Student: The target is an SCP2 domain-containing protein from Patulibacter, or possibly one domain of it. Its sequence is: MPEPFRSPEELREVIDRLLAAMLRDELLIPRFAHYRVSHELRVTDTDQVLQARSLPPGSAVSGEWHWPETREQRWPVAVRFAMSADVMNRYLHGREPLVLAVARRRIRVSGDVKAALGIIPLRERTTELYEQLVATDYPHLAL

The binder is an antibody Fv, numbered sequentially along each chain, and it starts as: VH: QVQLVQSGPEVKKPGTSMKISCKASGFTFTNLLMQWVRQARGQRLEWIGWIVIGKGFTNYAQKFQERVTITRDMSTSTAYMELSSLRSEDTAVYYCAAKDIKIGYHPYWGQGTLVTVSS VL: DIQMTQSPSSLSASVGDRVTITCRASQSIYSYLNWYQQKPGRAPKLLIYAASKLESGVPSRFSGSGSGTDFTLTISSLQPEDFATYYCQQTFDQLYTFGQGTKLEIK

Folding the sequences together gives this model.
């Protein structure tokens, strides 16, 4: 199962809550516009697939995400990531530096690899939001 | 026996600040998520913000972001909420409420503190 | 902020009646919804958490249902002590929000 998450459902809910917070965050909103997110993440433990993308400038919201269950539901994306649930938790806590994790094959990246570097400017604030979420509702995810 | 005890009522003039204490007894203080909520007479409950006691993380409702500060004192197991630049519409009963984040839901509420802002 | 809209704003009922109160979120909050009861001059009391789970010590005549955006609090047989104001609160977002309340009065 997707340890340290208690279930695939909890993993999805935690990530939905994180992404909702990120899309309302004053520091991250302009970075979604600037870096033009177009990403897919596969959780290798559960084969859950998350896709997230920036919306065009001037849109009512800066981005969107979904969890396609079939290949036909998937959007085109620039870059794809694959990692275990444990590596994802460590990454979101800021305990898994992206470049090192890729070099050590703990995170797999395919597609436009230069686009993968676009998540680095998002990471510090994303980690702050994630750690707040864990501290309020998910103490079992703490490191 | 757990208990949240708030400081007593206050009467304040517009433009000043007020600071309410909330002393936690019987809790593992470092495990608490503590929120602050107010209610003007005849009005809805209004969320002000929270603090995660152990790590000191805070979040505030946007309406209060520029005027509120929530703090804690680990040595006295006490949280504080300070609201500055008071106006008459800040007249309300202010509550603290806490839950132990390791145990989950069962929020305990303080008795409430009436703050009256009048000239 | 996530807006929480309760319906009705007020309601008159008799002892023994079945009462339903609804709460609608402006976006999906999954099941991160609490129901509180508040009597005049008193702090709120938690009744239901996680949309449908009954808090310890709360009578079984209270029940909650729903997920996503639409939620219902039901009192199956109203008792004299149930006349109060009821609030929903979302905790999905890190900026919590209450509904505007539903005042339940004796008919």
């Amino acid at each position: 199962m997707p340890e340290p998450f208690r279930s695939p459902e909890e993993l999805r809910e935690v990530i939905d809550r994180l992404l909702a917070a990120m899309l309302r965050d004053e520091l991250l909103i302009p970075r979604f516009a600037h870096y033009r997110v177009s990403h897919e993440l596969r959780v290798t433990d559960t084969d859950q697939v998350l896709q997230a993308r920036s919306l065009p400038p001037g849109s009512a919201v800066s981005g969107e995400w979904h969890w396609p269950e079939t290949r036909e539901q998937r959007w085109p994306v620039a870059v794809r990531f694959a990692m275990s649930a444990d590596v994802m938790n460590r990454y979101l806590h800021g305990r898994e530096p992206l470049v090192l994790a890729v070099a050590r094959r703990r995170i797999r990246v395919s597609g436009d690899v230069k686009a993968a570097l676009g998540i680095i400017p998002l990471r510090e604030r994303t980690t702050e939001l994630y750690e707040q979420l864990v501290a309020t509702d998910y103490p079992h995810l703490a490191l | 026996q757990v208990q949240l005890v708030q400081s007593g009522p206050e009467v304040k003039k517009p433009g000043t600040s007020m600071k309410i204490s909330c002393k936690a007894s019987g809790f593992t203080f470092t495990n608490l998520l503590m929120q602050w909520v107010r209610q003007a007479r005849g009005q809805r409950l209004e969320w002000i913000g929270w603090i995660v006691i152990g790590k000191g993380f805070t979040n505030y409702a946007q309406k209060f972001q520029e005027r509120v500060t929530i703090t804690r004192d680990m040595s006295t197991s006490t949280a504080y909420m300070e609201l500055s630049s008071l106006r008459s519409e800040d007249t309300a009963v202010y509550y603290c409420a806490a839950k132990d984040i390791k145990i989950g839901y069962h929020p305990y509420w303080g008795q409430g503190t009436l703050v009256t802002v009048s000239s | 902020d996530i807006q929480m809209t309760q319906s009705p704003s007020s309601l008159s009922a008799s002892v023994g009646d079945r009462v339903t109160i609804t709460c609608r979120a402006s976006q999906s909050i999954y099941s991160y919804l609490n129901w509180y009861q508040q009597k005049p001059g008193r702090a709120p009391k938690l009744l239901i958490y996680a949309a449908s789970k009954l808090e310890s010590g709360v009578p079984s005549r209270f029940s909650g249902s729903g997920s996503g955006t639409d939620f219902t609090l039901t009192i199956s047989s109203l008792q004299p002590e149930d006349f109060a104001t009821y609030y929903c609160q979302q905790t999905f977002d890190q900026l919590y929000t209450f509904g505007q309340g539903t005042k339940l009065e004796i008919k």

Where does it sit?

Tutor: On a mostly helical site. One stretch presents Glu13, Asp16, Arg17, Ala20 and Arg24 to the light chain. Another presents Gln132, Ala135, Thr136 and Asp137 to the heavy chain. Every structure here is a model, so each effect on binding is a prediction rather than a measurement.

Student: Light-chain Phe92, in CDR-L3, packs against the target's Arg17 and Ala20. Does F92M make the binder less sticky?

Tutor: No, it is predicted to be equally sticky. Methionine loses that packing but keeps the backbone hydrogen bond to Arg17, and light-chain Tyr32 gains one to the same residue, perhaps compensating. The starting sequence remains the working design.

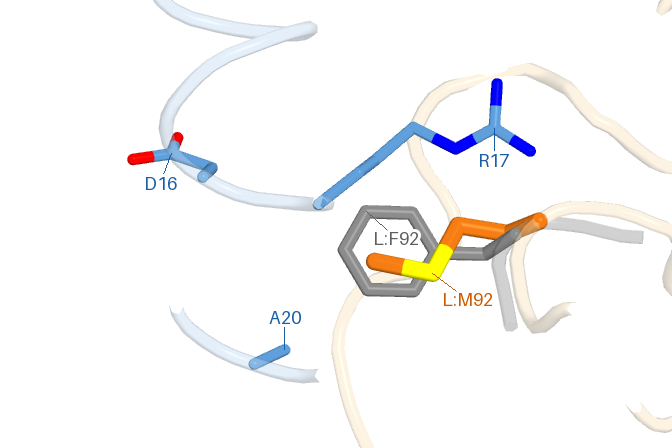
Light-chain F92M beside Asp16, Arg17 and Ala20, with the old side chain gray, the new one orange and target residues blue. The close-ups each come from a single predicted structure, whose polar contacts are dashed; only those that persist from model to model count as bonds in the text.

Student: Heavy-chain Ile101, in CDR-H3, only grazes the target's Ala135, Thr136 and Pro139. Is I101M an improvement?

Tutor: No, the prediction is a large regression, so isoleucine stays. Methionine does pack against Ala135, which leaves the loss unexplained by contacts. The loop may need a compact, branched residue here.

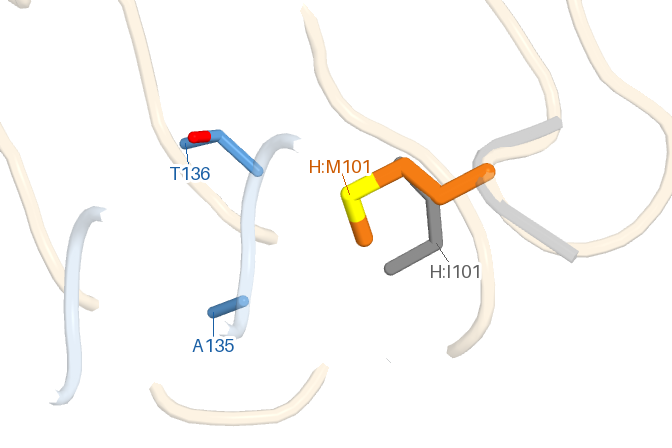
Heavy-chain I101M near the target's Ala135 and Thr136.

Student: Take heavy-chain I101T/light-chain Y32R. Besides that lightly touching Ile101, it replaces Tyr32 in CDR-L1, which hydrogen-bonds to the target's Glu13 and Tyr138 and lies against Arg17. Better or worse?

Tutor: Better, by prediction, and both substitutions enter the working design. Thr101 touches as lightly as isoleucine does. Arg32 keeps the Tyr138 bond and forms salt bridges with Glu13 and Asp137, which plausibly outweigh its closeness to the positive Arg17. This candidate alone cannot divide the credit.

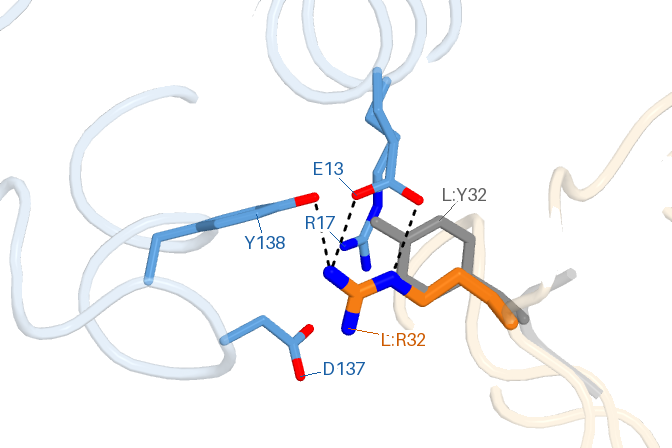
Light-chain Y32R among the target's Glu13, Arg17, Asp137 and Tyr138.

Student: Does light-chain R32Y, replacing the arginine between those two acids while keeping heavy-chain Thr101, retain, exceed or fall short of the working design's binding?

Tutor: It is predicted to fall short. Tyrosine hydrogen-bonds to Glu13 and Tyr138 but cannot make salt bridges. This isolates a contribution from Arg32, probably through its charge, and it stays.

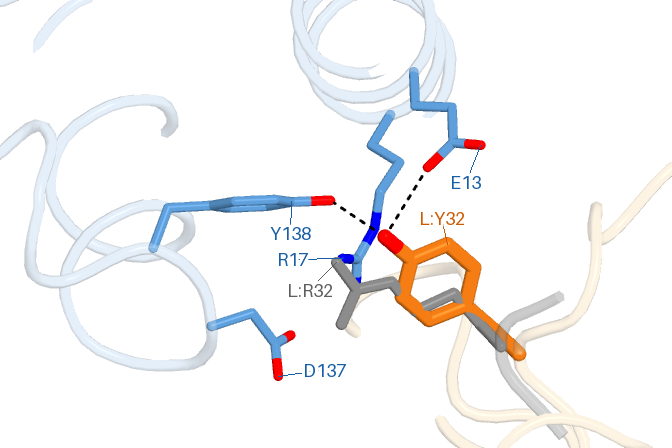
Light-chain R32Y with the target's Glu13, Arg17, Asp137 and Tyr138.

Student: Light-chain Gln94, in CDR-L3, hydrogen-bonds to the target's Arg17 and Thr136 and rests against Leu133. How does Q94F affect recognition?

Tutor: Modelled recognition improves, and Phe94 joins the working design. The ring gives up both hydrogen bonds and settles against Ala21, Leu129, Gln132 and Leu133. That surface is largely nonpolar, so covering it is probably worth more than the polar contacts.

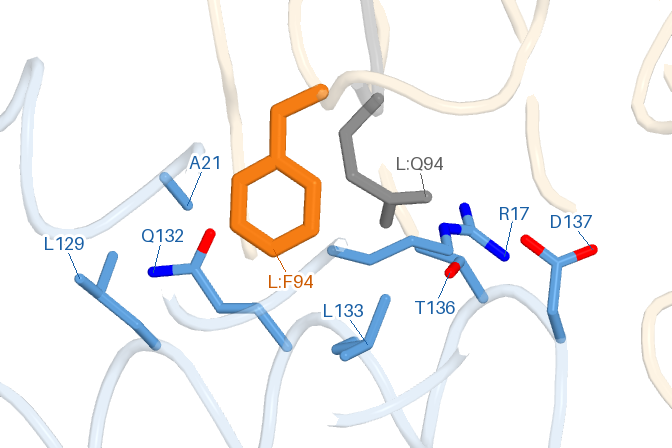
Light-chain Q94F among the target's Arg17, Ala21, Leu129, Gln132, Leu133, Thr136 and Asp137.

Student: Heavy-chain His106, in CDR-H3, has no lasting contact with the target. Is the binder less sticky with H106S?

Tutor: No, it is expected to be just as sticky. Serine makes no steady contact either, so there seems little to gain or lose. The working design keeps histidine.

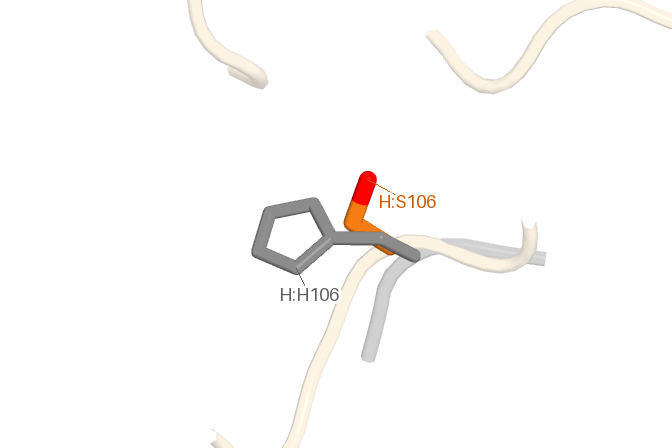
Heavy-chain H106S, with no target residue close enough to be drawn.

Student: Heavy-chain Phe57, in CDR-H2, lies against the target's Glu131, Gln132 and Ala135. Does F57G improve binding?

Tutor: No, predicted binding is neither better nor worse, and Phe57 stays. Glycine hardly reaches Gln132, but heavy-chain Trp50 now packs against that residue and heavy-chain Lys55 forms a salt bridge with Glu131. Neighbors may be making up for the missing ring.

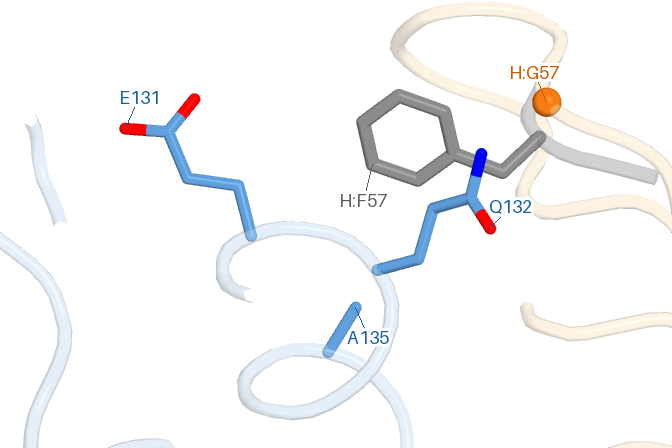
Heavy-chain F57G beside the target's Glu131, Gln132 and Ala135.

Student: Light-chain Leu95, in CDR-L3, just brushes the target's Arg24. Would L95I bind better or worse?

Tutor: Neither; the prediction is about the same. Isoleucine has no steady contact, and losing such a faint one apparently costs little. Leucine is kept.

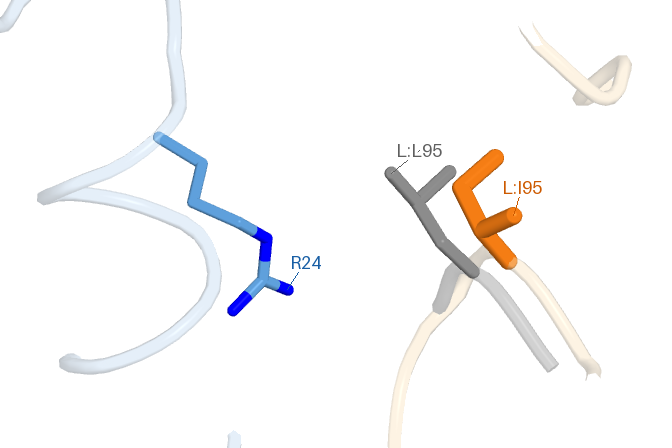
Light-chain L95I near the target's Arg24.

Student: Light-chain Phe94 covers the target's Ala21, Leu129, Gln132 and Leu133. Does F94V retain, exceed or fall short of that binding?

Tutor: Its computed binding falls short, so phenylalanine stays. Valine only skims Ala21 and Arg24. Being nonpolar is apparently not enough: the side chain seems to need the length to reach Gln132 and Leu133.

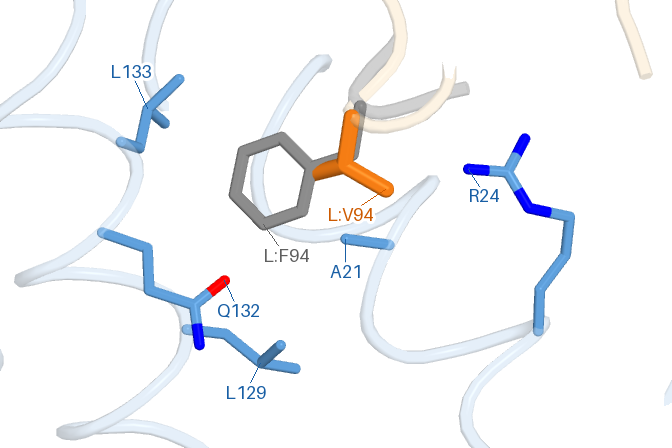
Light-chain F94V with the target's Ala21, Arg24, Leu129, Gln132 and Leu133.

Student: Light-chain Asp93, in CDR-L3, makes a salt bridge with the target's Arg24. What does D93I do to recognition?

Tutor: It looks essentially the same in the model, and aspartate remains. Isoleucine packs against Arg24, while light-chain Gln27 gains a hydrogen bond to it. Together these may replace the salt bridge.

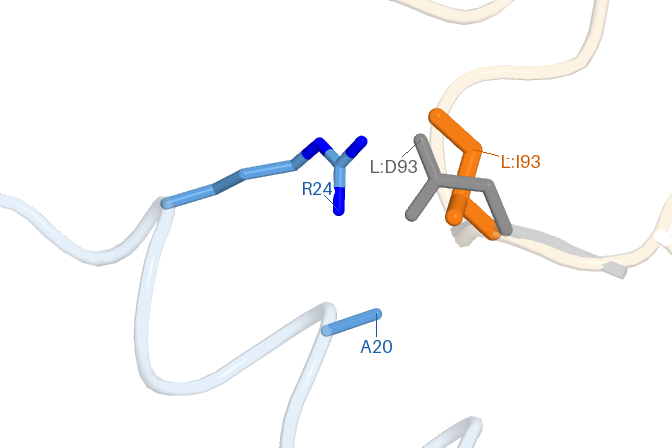
Light-chain D93I near the target's Ala20 and Arg24.

Student: Light-chain Phe92 now rests on the target's Asp16 and Arg17, with its backbone bonded to Arg17. Does F92I make the binder less sticky?

Tutor: Yes, it is predicted to be far less sticky, so Phe92 stays. Isoleucine keeps the Arg17 contacts but loses Asp16, and light-chain Tyr30 comes away from Glu9 and Arg12. Methionine also loses packing in the starting design, yet is tolerated, so the trouble may be isoleucine's branching next to the backbone.

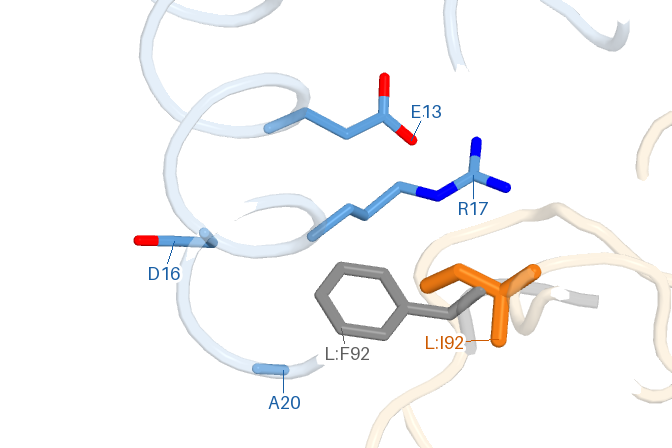
Light-chain F92I beside the target's Glu13, Asp16, Arg17 and Ala20.

Student: Heavy-chain Thr58, in CDR-H2, makes only glancing contact with the target's Gln132. Is T58S an improvement?

Tutor: No, binding is expected to be neither better nor worse. Serine has no steady contact, and the missing methyl group seems unimportant. Threonine stays.

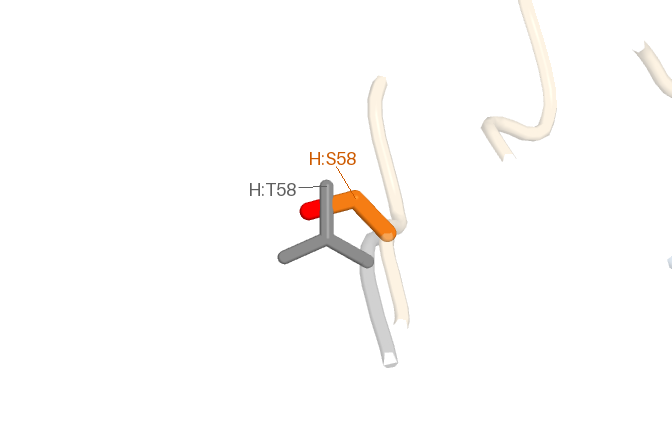
Heavy-chain T58S, with no target residue near enough to be drawn.

Student: Heavy-chain Tyr105, in CDR-H3, scarcely meets the target's Asp137. Would Y105N bind better or worse?

Tutor: About the same, by prediction, so tyrosine is kept. Asparagine touches Asp137 just as faintly, and heavy-chain Lys102 picks up packing against Pro139. The ring seems to contribute little.

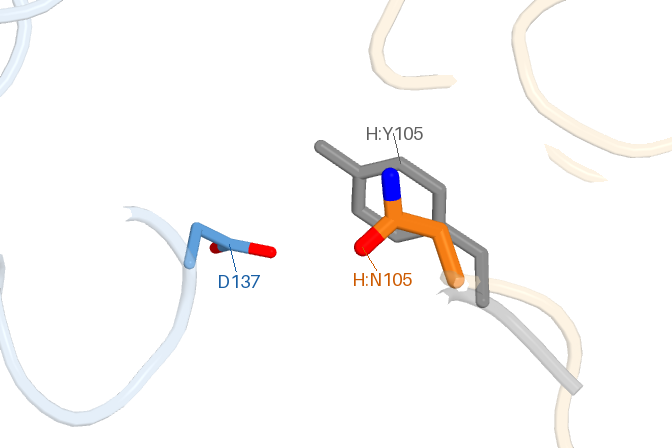
Heavy-chain Y105N near the target's Asp137.

Student: Light-chain Tyr30, in CDR-L1, lies along the target's Glu9, Arg12, Glu13 and Asp16, and hydrogen-bonds to Asp16. Does Y30D retain, exceed or fall short of the working design's binding?

Tutor: It is predicted to exceed it, and Asp30 is carried forward. Its own contacts do not explain this, since it touches only Asp16, a like charge. Elsewhere, heavy-chain Val52 gains packing on Thr136 and heavy-chain Lys102 on Pro139, while light-chain Arg32 trades its Tyr138 bond for packing on Arg17. Removing the bulky ring may let the antibody settle differently.

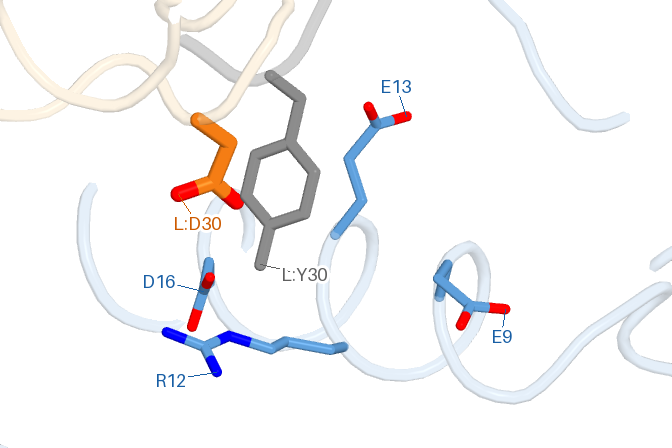
Light-chain Y30D beside the target's Glu9, Arg12, Glu13 and Asp16.

Student: In this working design, light-chain Arg32 still bridges the target's Glu13 and Asp137. How does R32Y affect recognition here?

Tutor: Modelled recognition suffers greatly, so arginine stays. Tyrosine hydrogen-bonds to Glu13, Arg17 and Tyr138, but both salt bridges go, and heavy-chain Leu33 and Val52 lose their packing on Thr136. With the acidic Asp30 nearby, a positive charge here may matter even more.

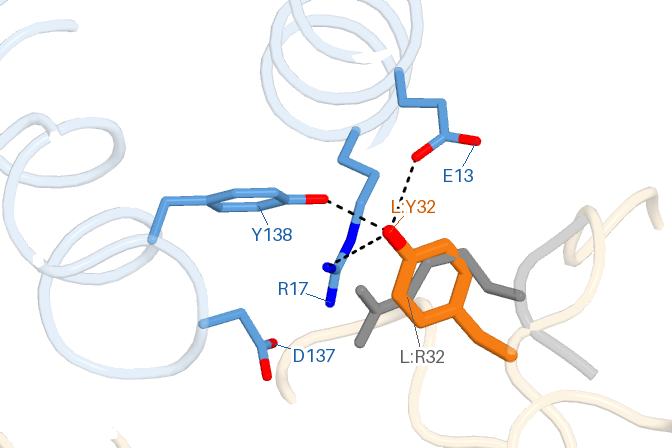
Light-chain R32Y amid the target's Glu13, Arg17, Asp137 and Tyr138.

Student: Light-chain Phe94 now sits against the target's Gln132 and Leu133. Is the binder less sticky with F94L?

Tutor: No, it is computed to be equally sticky, and phenylalanine remains. Leucine reaches both residues, which valine does not. That suggests nonpolar reach matters more than an aromatic ring.

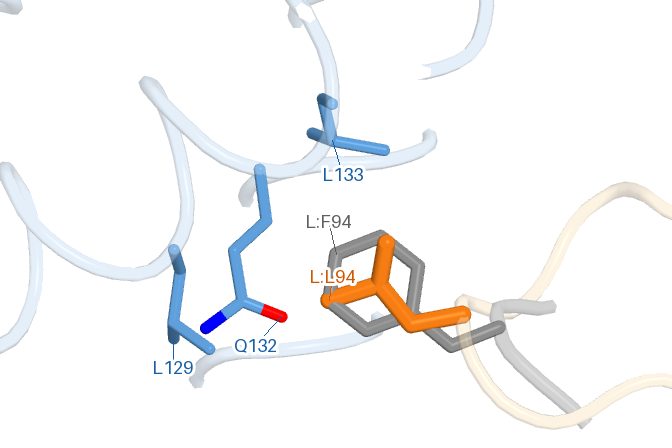
Light-chain F94L with the target's Leu129, Gln132 and Leu133.

Student: Heavy-chain Lys102, in CDR-H3, packs against the target's Pro139, and light-chain Asp30 against Asp16. Is heavy-chain K102R/light-chain D30V an improvement?

Tutor: No, predicted binding is neither better nor worse, and neither substitution is kept. Arg102 preserves the Pro139 contact, while Val30 hardly touches Asp16. Unless the two effects cancel, position 30 needs no negative charge, which fits the idea that the benefit lies in removing tyrosine.

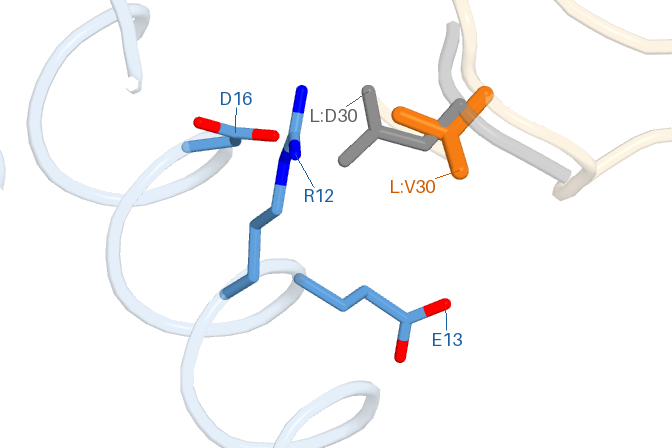
Light-chain D30V near the target's Arg12, Glu13 and Asp16.

Student: Which design is best overall?

Tutor: The one with heavy-chain I101T and light-chain Y30D/Y32R/Q94F. It is predicted to bind far better than the start, with a confidently modelled interface. Its sequence is: VH: QVQLVQSGPEVKKPGTSMKISCKASGFTFTNLLMQWVRQARGQRLEWIGWIVIGKGFTNYAQKFQERVTITRDMSTSTAYMELSSLRSEDTAVYYCAAKDTKIGYHPYWGQGTLVTVSS VL: DIQMTQSPSSLSASVGDRVTITCRASQSIDSRLNWYQQKPGRAPKLLIYAASKLESGVPSRFSGSGSGTDFTLTISSLQPEDFATYYCQQTFDFLYTFGQGTKLEIK

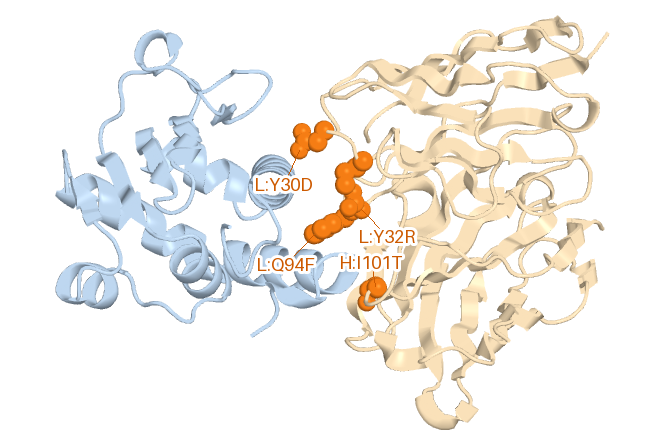
The whole final complex, with the target pale blue, the binder pale orange and the side chains that differ from the start as orange spheres.

Student: So what does this target want from a binder?

Tutor: The predictions favor arginine at light-chain 32, pairing with the target's Glu13 and Asp137, and a long nonpolar side chain at light-chain 94, phenylalanine or leucine, against Gln132 and Leu133. At light-chain 92 they favor phenylalanine, with its backbone bonded to Arg17, and methionine is tolerated in the starting design. Smaller residues seem to suit light-chain 30, and compact, branched ones heavy-chain 101.

Heavy-chain Leu33, Trp50 and Val52 cover Thr136, Asn59 hydrogen-bonds to Gln132, and Lys99 pairs with Asp137, though no candidate tests them. Heavy-chain 57, 58, 105 and 106 and light-chain 93 and 95 each tolerate the substitution tried. The predictions argue against tyrosine at light-chain 30 or 32, isoleucine at light-chain 92, valine or glutamine at light-chain 94, and methionine at heavy-chain 101.